Substitutions in a nanobody against the BRCT domain of a bacterial DNA ligase

The target was the BRCT domain of DNA ligase from Lawsonia intracellularis. Its binding site was largely helical, with a hydrophobic stretch near the C-terminus and several charged side chains nearby.

Target sequence: TTKGFFTGKKLLFTGTLERPRAEMKRLAEEAGAIVMTGISHKLDYVIAGKNPGSKLNKAQELHISILDEPTFLQKLLIVL

Starting nanobody: DVQLVESGGGLVQAGGSLRLSCAASGFTFSTYIMYWGRQAPGKGREWVSGIFSDGSPTAYASSVKGRFTISRDNAKNTLYLQMNNLKPEDTALYYCARAARSRYYKPHYRPEHWGQGTQVTVSS

Modelled complex:
Amino acid sequence: TTKGFFTGKKLLFTGTLERPRAEMKRLAEEAGAIVMTGISHKLDYVIAGKNPGSKLNKAQELHISILDEPTFLQKLLIVL
Amino acid sequence: DVQLVESGGGLVQAGGSLRLSCAASGFTFSTYIMYWGRQAPGKGREWVSGIFSDGSPTAYASSVKGRFTISRDNAKNTLYLQMNNLKPEDTALYYCARAARSRYYKPHYRPEHWGQGTQVTVSS
Repeated sequence: TTKGFFTGKKLLFTGTLERPRAEMKRLAEEAGAIVMTGISHKLDYVIAGKNPGSKLNKAQELHISILDEPTFLQKLLIVL
Repeated sequence: DVQLVESGGGLVQAGGSLRLSCAASGFTFSTYIMYWGRQAPGKGREWVSGIFSDGSPTAYASSVKGRFTISRDNAKNTLYLQMNNLKPEDTALYYCARAARSRYYKPHYRPEHWGQGTQVTVSS
């Protein structure tokens, strides 16, 4: 079975994204990711747009990897 | 029905260049992520490159990064792969593929349709 970069990964979107949030969630889920609604140590990645606020700060405190929108989109294309 | 038809392959000396084309029909090309893949003799299929539906971003396997460039022309329903500085190790059947959209087939961006392929043979 072919896997993508985000297969089985737990993600959170925060801040203002260029693409609509619903589209970003759909893309992540189609890639096999699990989209979460809150910050916790269980997250693998936070996808941060502009002005991400306190969720970014908490992600940094929890040592969660943070990606910007362009990087997230590029990694969606990777097939392992 | 979905059709993907590759062209532009051939025999080329090491260091040379080729440009592959993939003509798409039977679906709304401009809304799909597209891939190039290849299969060398006696080996499994290898992902080579991908491109987002509107052309950006792009991604490449480490073995081809810096030498190959994926592009698309959505008005012409055509996907391209510019291959520069070709090496004997690039010898393979090259095919384009359409990314799957089914959430029921987690986990993947695995191809659901691909073409017959076009042969690229790089001599030393």

Residues are numbered sequentially along each chain, not by an antibody scheme. All structures and binding effects here were computed, and it would take experiments to confirm them. Each step was made on the current lead, meaning the best design up to that point.

Step 1 was T58H in CDR2, where Thr58 made a backbone hydrogen bond to the target's Gln74. With this substitution, the complex was predicted to form far less readily. No reliable binding pose emerged, so there were no new contacts to inspect. Histidine may have been too bulky this close to the target's helix. The starting design remained the current lead.

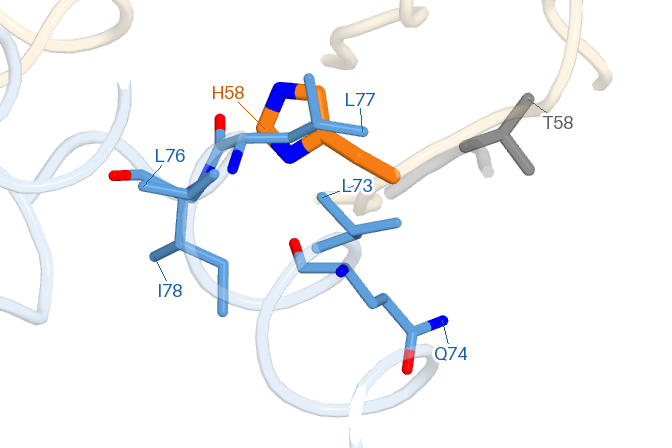
T58H laid onto the earlier pose, with the old side chain in gray, the new one in orange and target residues including Gln74 and Leu77 in blue. Only one of the repeated predictions is pictured each time, with dashes for its possible hydrogen bonds; the text follows the consensus of the predictions, so the two can differ.

Step 2, Y35N, replaced a CDR1 tyrosine that rested against the target's Val79. The variant roughly matched the current lead in predicted binding and was not kept. Asn35 had no steady contact, the pose shifted, and the binder's Pro107 and Tyr109 left target Thr7 and Leu76, respectively. The aromatic ring seemed dispensable in this background.

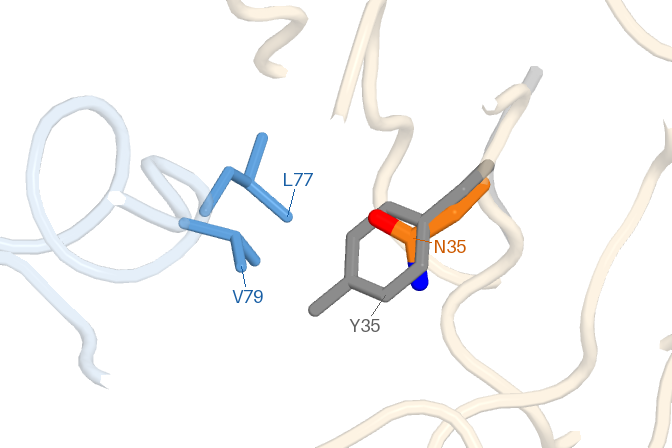
Y35N beside the target's Leu77 and Val79.

Step 3 was F52Y in CDR2, where Phe52 lay against the target's Arg19, Leu27 and Leu73. Computed binding came out about equivalent, and the current lead stayed. Tyr52 hydrogen-bonded to the backbone of target Leu73 and packed against Leu73 and Leu77, while the binder's Pro107 lost target Thr7. The new bond may only have offset the lost contacts and the cost of burying a hydroxyl.

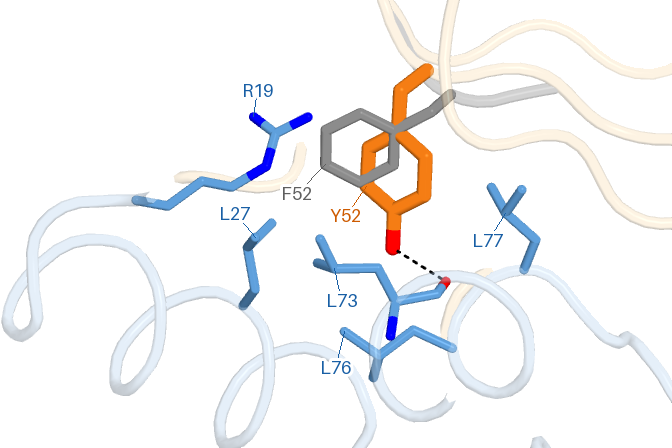
F52Y among the target's Arg19, Leu27, Leu73 and Leu77.

Step 4, F52P/A59I, changed the same phenylalanine along with Ala59, which touched the target's Leu77. The complex was expected to form much less readily, and the pair was dropped. The variant could not be placed with confidence. Proline could have distorted CDR2, or isoleucine could have crowded the interface, but the two effects were not separated.

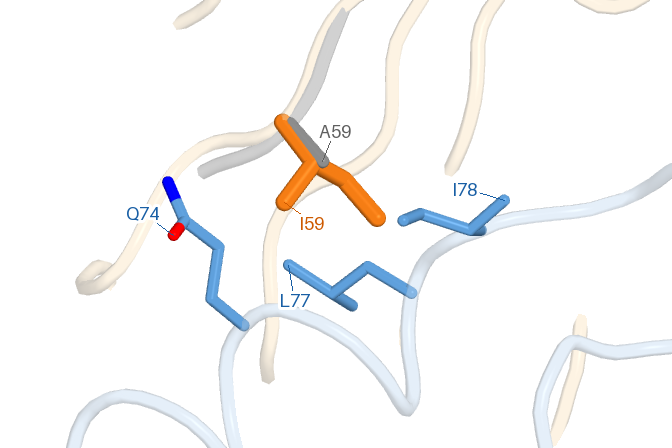
A59I laid onto the earlier pose near the target's Gln74, Leu77 and Ile78.

Step 5, F52L, again replaced the ring that contacted target Arg19, Leu27 and Leu73. This variant outperformed the current lead in the prediction and took its place. Leu52 sat against target Leu27 and Leu77. Elsewhere, the binder's Tyr35 reached target Leu77, Ser56 made a backbone hydrogen bond to target Arg19, and Arg101 formed a salt bridge with target Glu30, although Tyr109 left target Ala31 and Leu76. A smaller, flexible hydrophobic side chain probably fitted the leucine patch while letting neighboring loops settle.

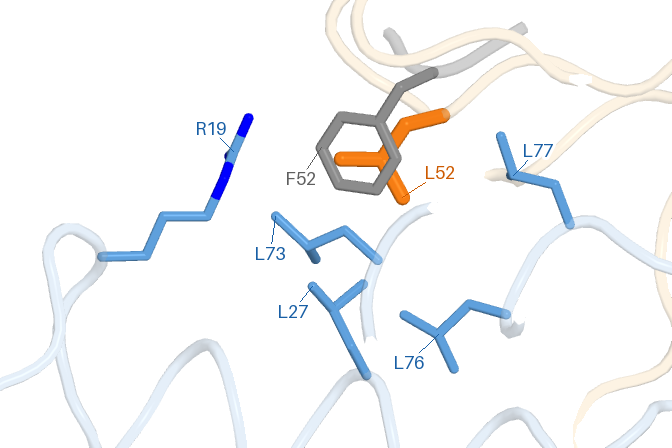
F52L among the target's Arg19, Leu27, Leu73 and Leu77.

Step 6 was Y35P, at a tyrosine that now touched both Leu77 and Val79 of the target. Modelled binding was worse than for the current lead, so Tyr35 stayed. Pro35 only grazed target Val79 and Leu80, the pose moved, and the binder's Ile33 picked up target Leu76. Since asparagine had been tolerated earlier, proline's backbone constraints were a likelier cause than loss of the ring alone.

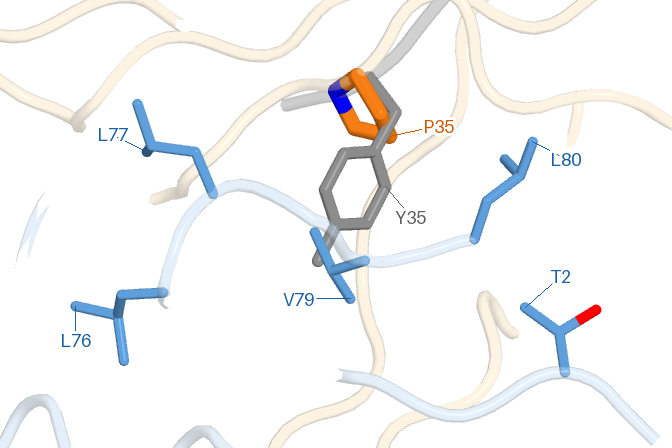
Y35P near the target's Leu77, Val79 and Leu80.

Step 7 was R103G/Y109F in CDR3. Arg103 formed a salt bridge with the target's Glu29, while Tyr109 brushed target Thr1 and Thr2. With both substitutions, the complex was predicted to form less readily, and neither was kept. Gly103 hardly reached Glu29, and the binder's Ser102 lost its backbone hydrogen bond with target Glu30. Phe109 packed against target Gly4, Ala31 and Val79, which apparently did not compensate, though this step alone could not assign the blame.

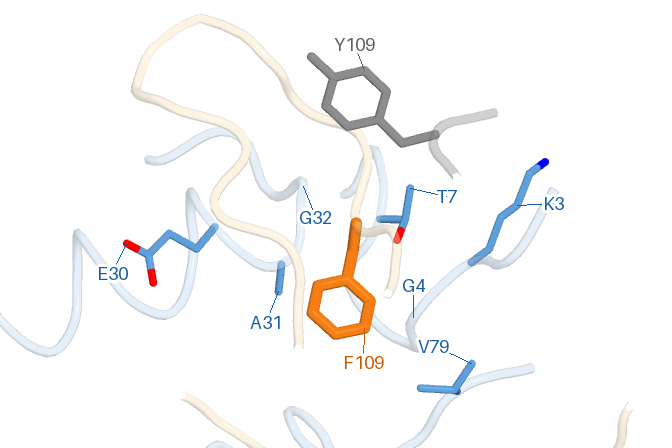
Y109F, with the old binder laid onto the new pose, near the target's Gly4, Ala31 and Val79.

Step 8, G50Y, put a tyrosine at a CDR2 glycine in slight contact with the target's Leu77. It fell far short of the current lead in predicted binding and was discarded. No dependable pose was found. Most likely there was no room for a ring where the target approached the binder's backbone.

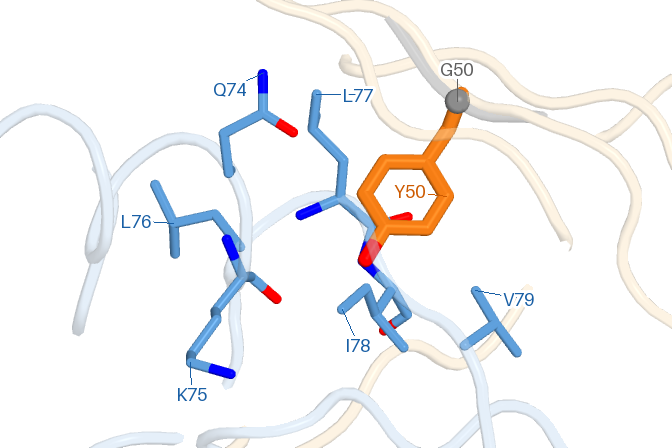
G50Y laid onto the earlier pose beside target residues Gln74 through Val79.

Step 9 was I33V in CDR1, where Ile33 leaned on the target's Leu77. The computed result was worse, leaving the current lead unchanged. Val33 still touched Leu77, but the binder's Tyr35 no longer did, and its framework Trp47 lost a hydrogen bond to that leucine's backbone. The substitution may have subtly changed how the leucine was seated.

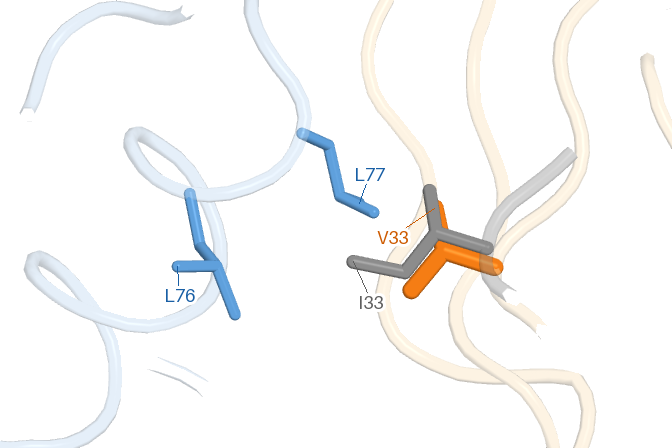
I33V beside the target's Leu76 and Leu77.

Step 10, R103S, replaced the arginine paired with the target's Glu29. The complex was expected to form less readily, so Arg103 stayed. Ser103 made no lasting contact and nothing else changed, which suggested that the long, positive side chain had been contributing directly.

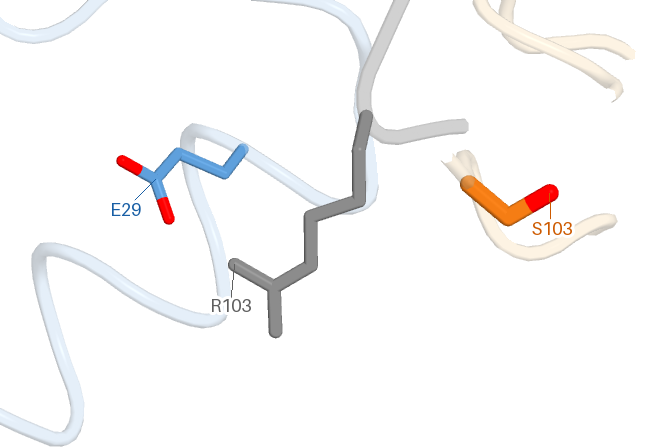
R103S near the target's Glu29.

Step 11 was D54G in CDR2. Asp54 formed a salt bridge with the target's Arg19 but also sat near the like charge of target Glu23. The variant underperformed the current lead in the prediction and was set aside. Gly54 had no stable contact, and the binder also lost Tyr35's packing and Trp47's hydrogen bond at target Leu77, plus Ser102's bond to target Glu30. The salt bridge probably outweighed any repulsion, and glycine may also have loosened the loop.

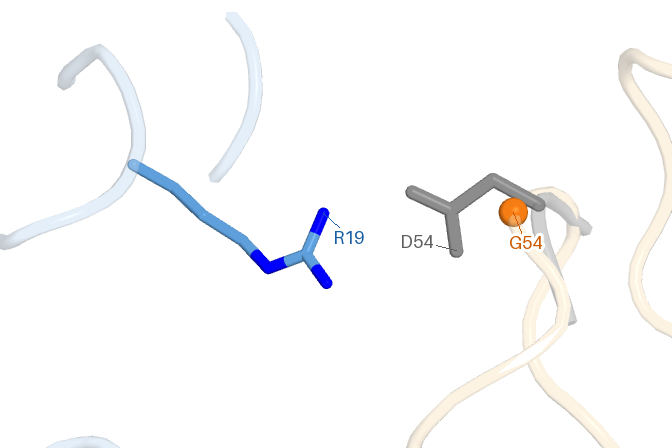
D54G near the target's Arg19.

Step 12 was R103G alone, again at the partner of target Glu29. Against the current lead, predicted binding was worse, and it was not kept. Gly103 held no steady contact. The binder's Ile33 gained target Leu76, while Tyr35's packing and Trp47's hydrogen bond at target Leu77 disappeared. Losing the arginine could therefore have been enough to explain step 7.

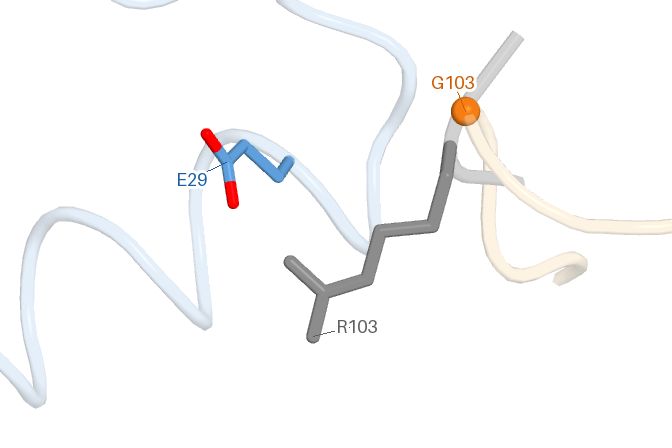
R103G near the target's Glu29.

Step 13, I33N, returned to the isoleucine resting on target Leu77. The complex was predicted to form more readily, and this variant became the current lead. Asn33 still packed against Leu77, the pose shifted, and the binder's Tyr35 lost its contact with that leucine. These contacts did not explain why asparagine helped where valine had hurt.

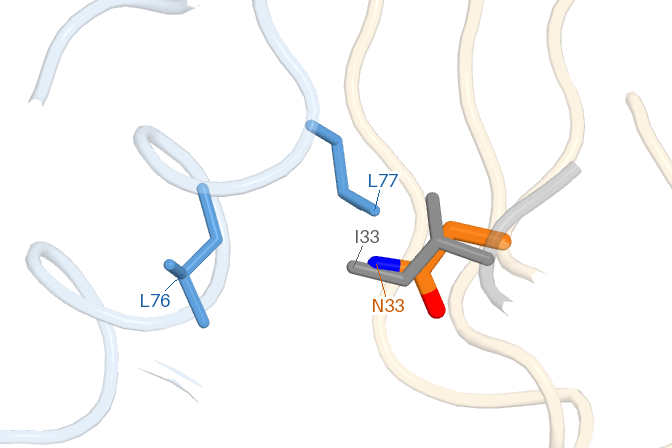
I33N beside the target's Leu76 and Leu77.

Step 14 was A59Y/S102N. Ala59 sat against the target's Gln74 and Leu77, and Ser102 shared a backbone-to-backbone hydrogen bond with target Glu30. The pair ranked far below the current lead in computed binding and was dropped. It gave no trustworthy pose. As in step 4, crowding at position 59 was plausible, but neither substitution was tested alone.

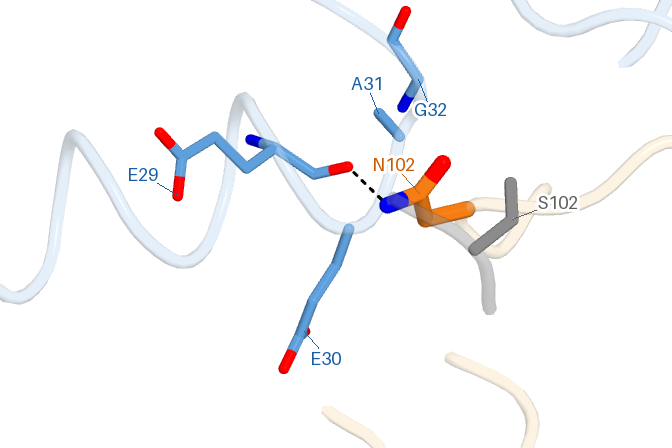
S102N beside the target's Glu29, Glu30, Ala31 and Gly32.

Step 15 was P57V/Y109T. Pro57 in CDR2 contacted the target's Leu73 and Gln74, while Tyr109 by then had no steady partner. Modelled binding was better than for the current lead, and both substitutions were carried forward. Val57 kept the proline's contacts and added target Leu77, and the binder's Ser56 now bonded to target Arg19 through its side chain instead of its backbone. Thr109 made no steady contact. Valine's extra hydrophobic packing was one possible explanation, but the gain could only be credited to the pair.

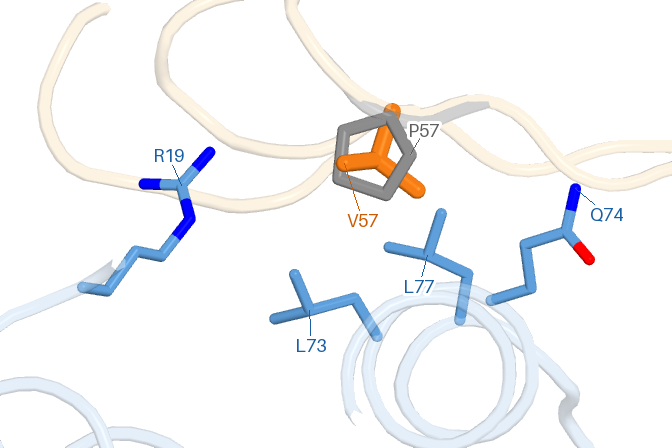
P57V among the target's Arg19, Leu73, Gln74 and Leu77.

Step 16, T58V, changed a threonine that now only skimmed the target's Gln74 and Leu77. The complex was expected to form about as readily, so the current lead stayed. Val58 touched the same residues just as lightly, and the binder's Arg103 lost its packing against target Glu29. Valine has nearly threonine's shape, which may be why it was tolerated where histidine had not been.

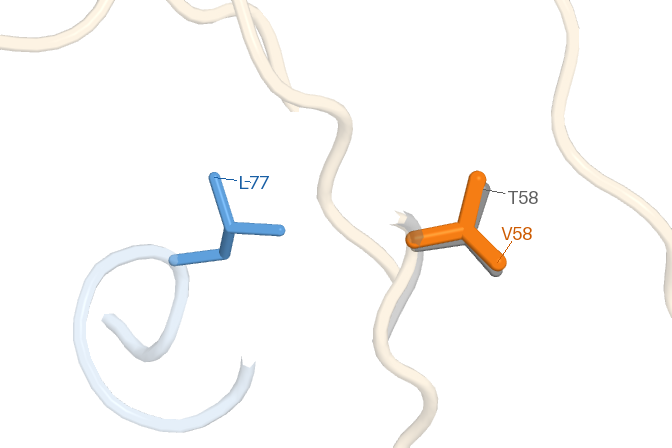
T58V beside the target's Leu77.

The best design overall carried I33N/F52L/P57V/Y109T. It was predicted to bind far better than the start, with a confidently modelled interface.

Final nanobody: DVQLVESGGGLVQAGGSLRLSCAASGFTFSTYNMYWGRQAPGKGREWVSGILSDGSVTAYASSVKGRFTISRDNAKNTLYLQMNNLKPEDTALYYCARAARSRYYKPHTRPEHWGQGTQVTVSS

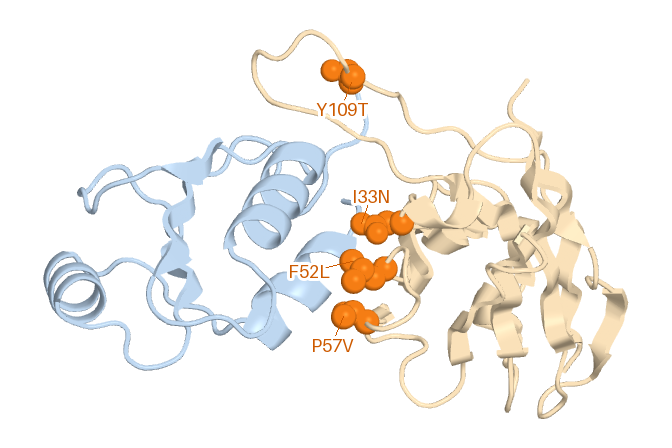
The whole final complex, with the target in pale blue, the binder in pale orange and the side chains that differ from the start as orange spheres.

The predictions favored a binder that closely surrounded the target's Leu77, using Asn33, Trp47, Leu52, Val57 and Ala59, with Trp47 also covering target Ile78 and Val79. Moderate size suited the substituted positions: leucine did better than either aromatic at 52, asparagine beat isoleucine and valine at 33, and valine at 57 was favored in company with Thr109.

Around that core, they favored complementary charges, with the binder's Asp54 facing target Arg19 and its Arg101 and Arg103 facing target Glu30 and Glu29. Arg103 ended with a packing contact instead of a salt bridge. The binder's Ser102 added backbone bonds to target Glu30 and Gly32, while its Ser56, Tyr104 and Glu112 met target Arg19, Ile34 and Thr2, respectively. The predictions argued against trimming Asp54 or Arg103, placing proline at 35, or adding rings at 50 or 58. Bulk at 59 and proline at 52 also looked risky, though both were seen only in paired substitutions.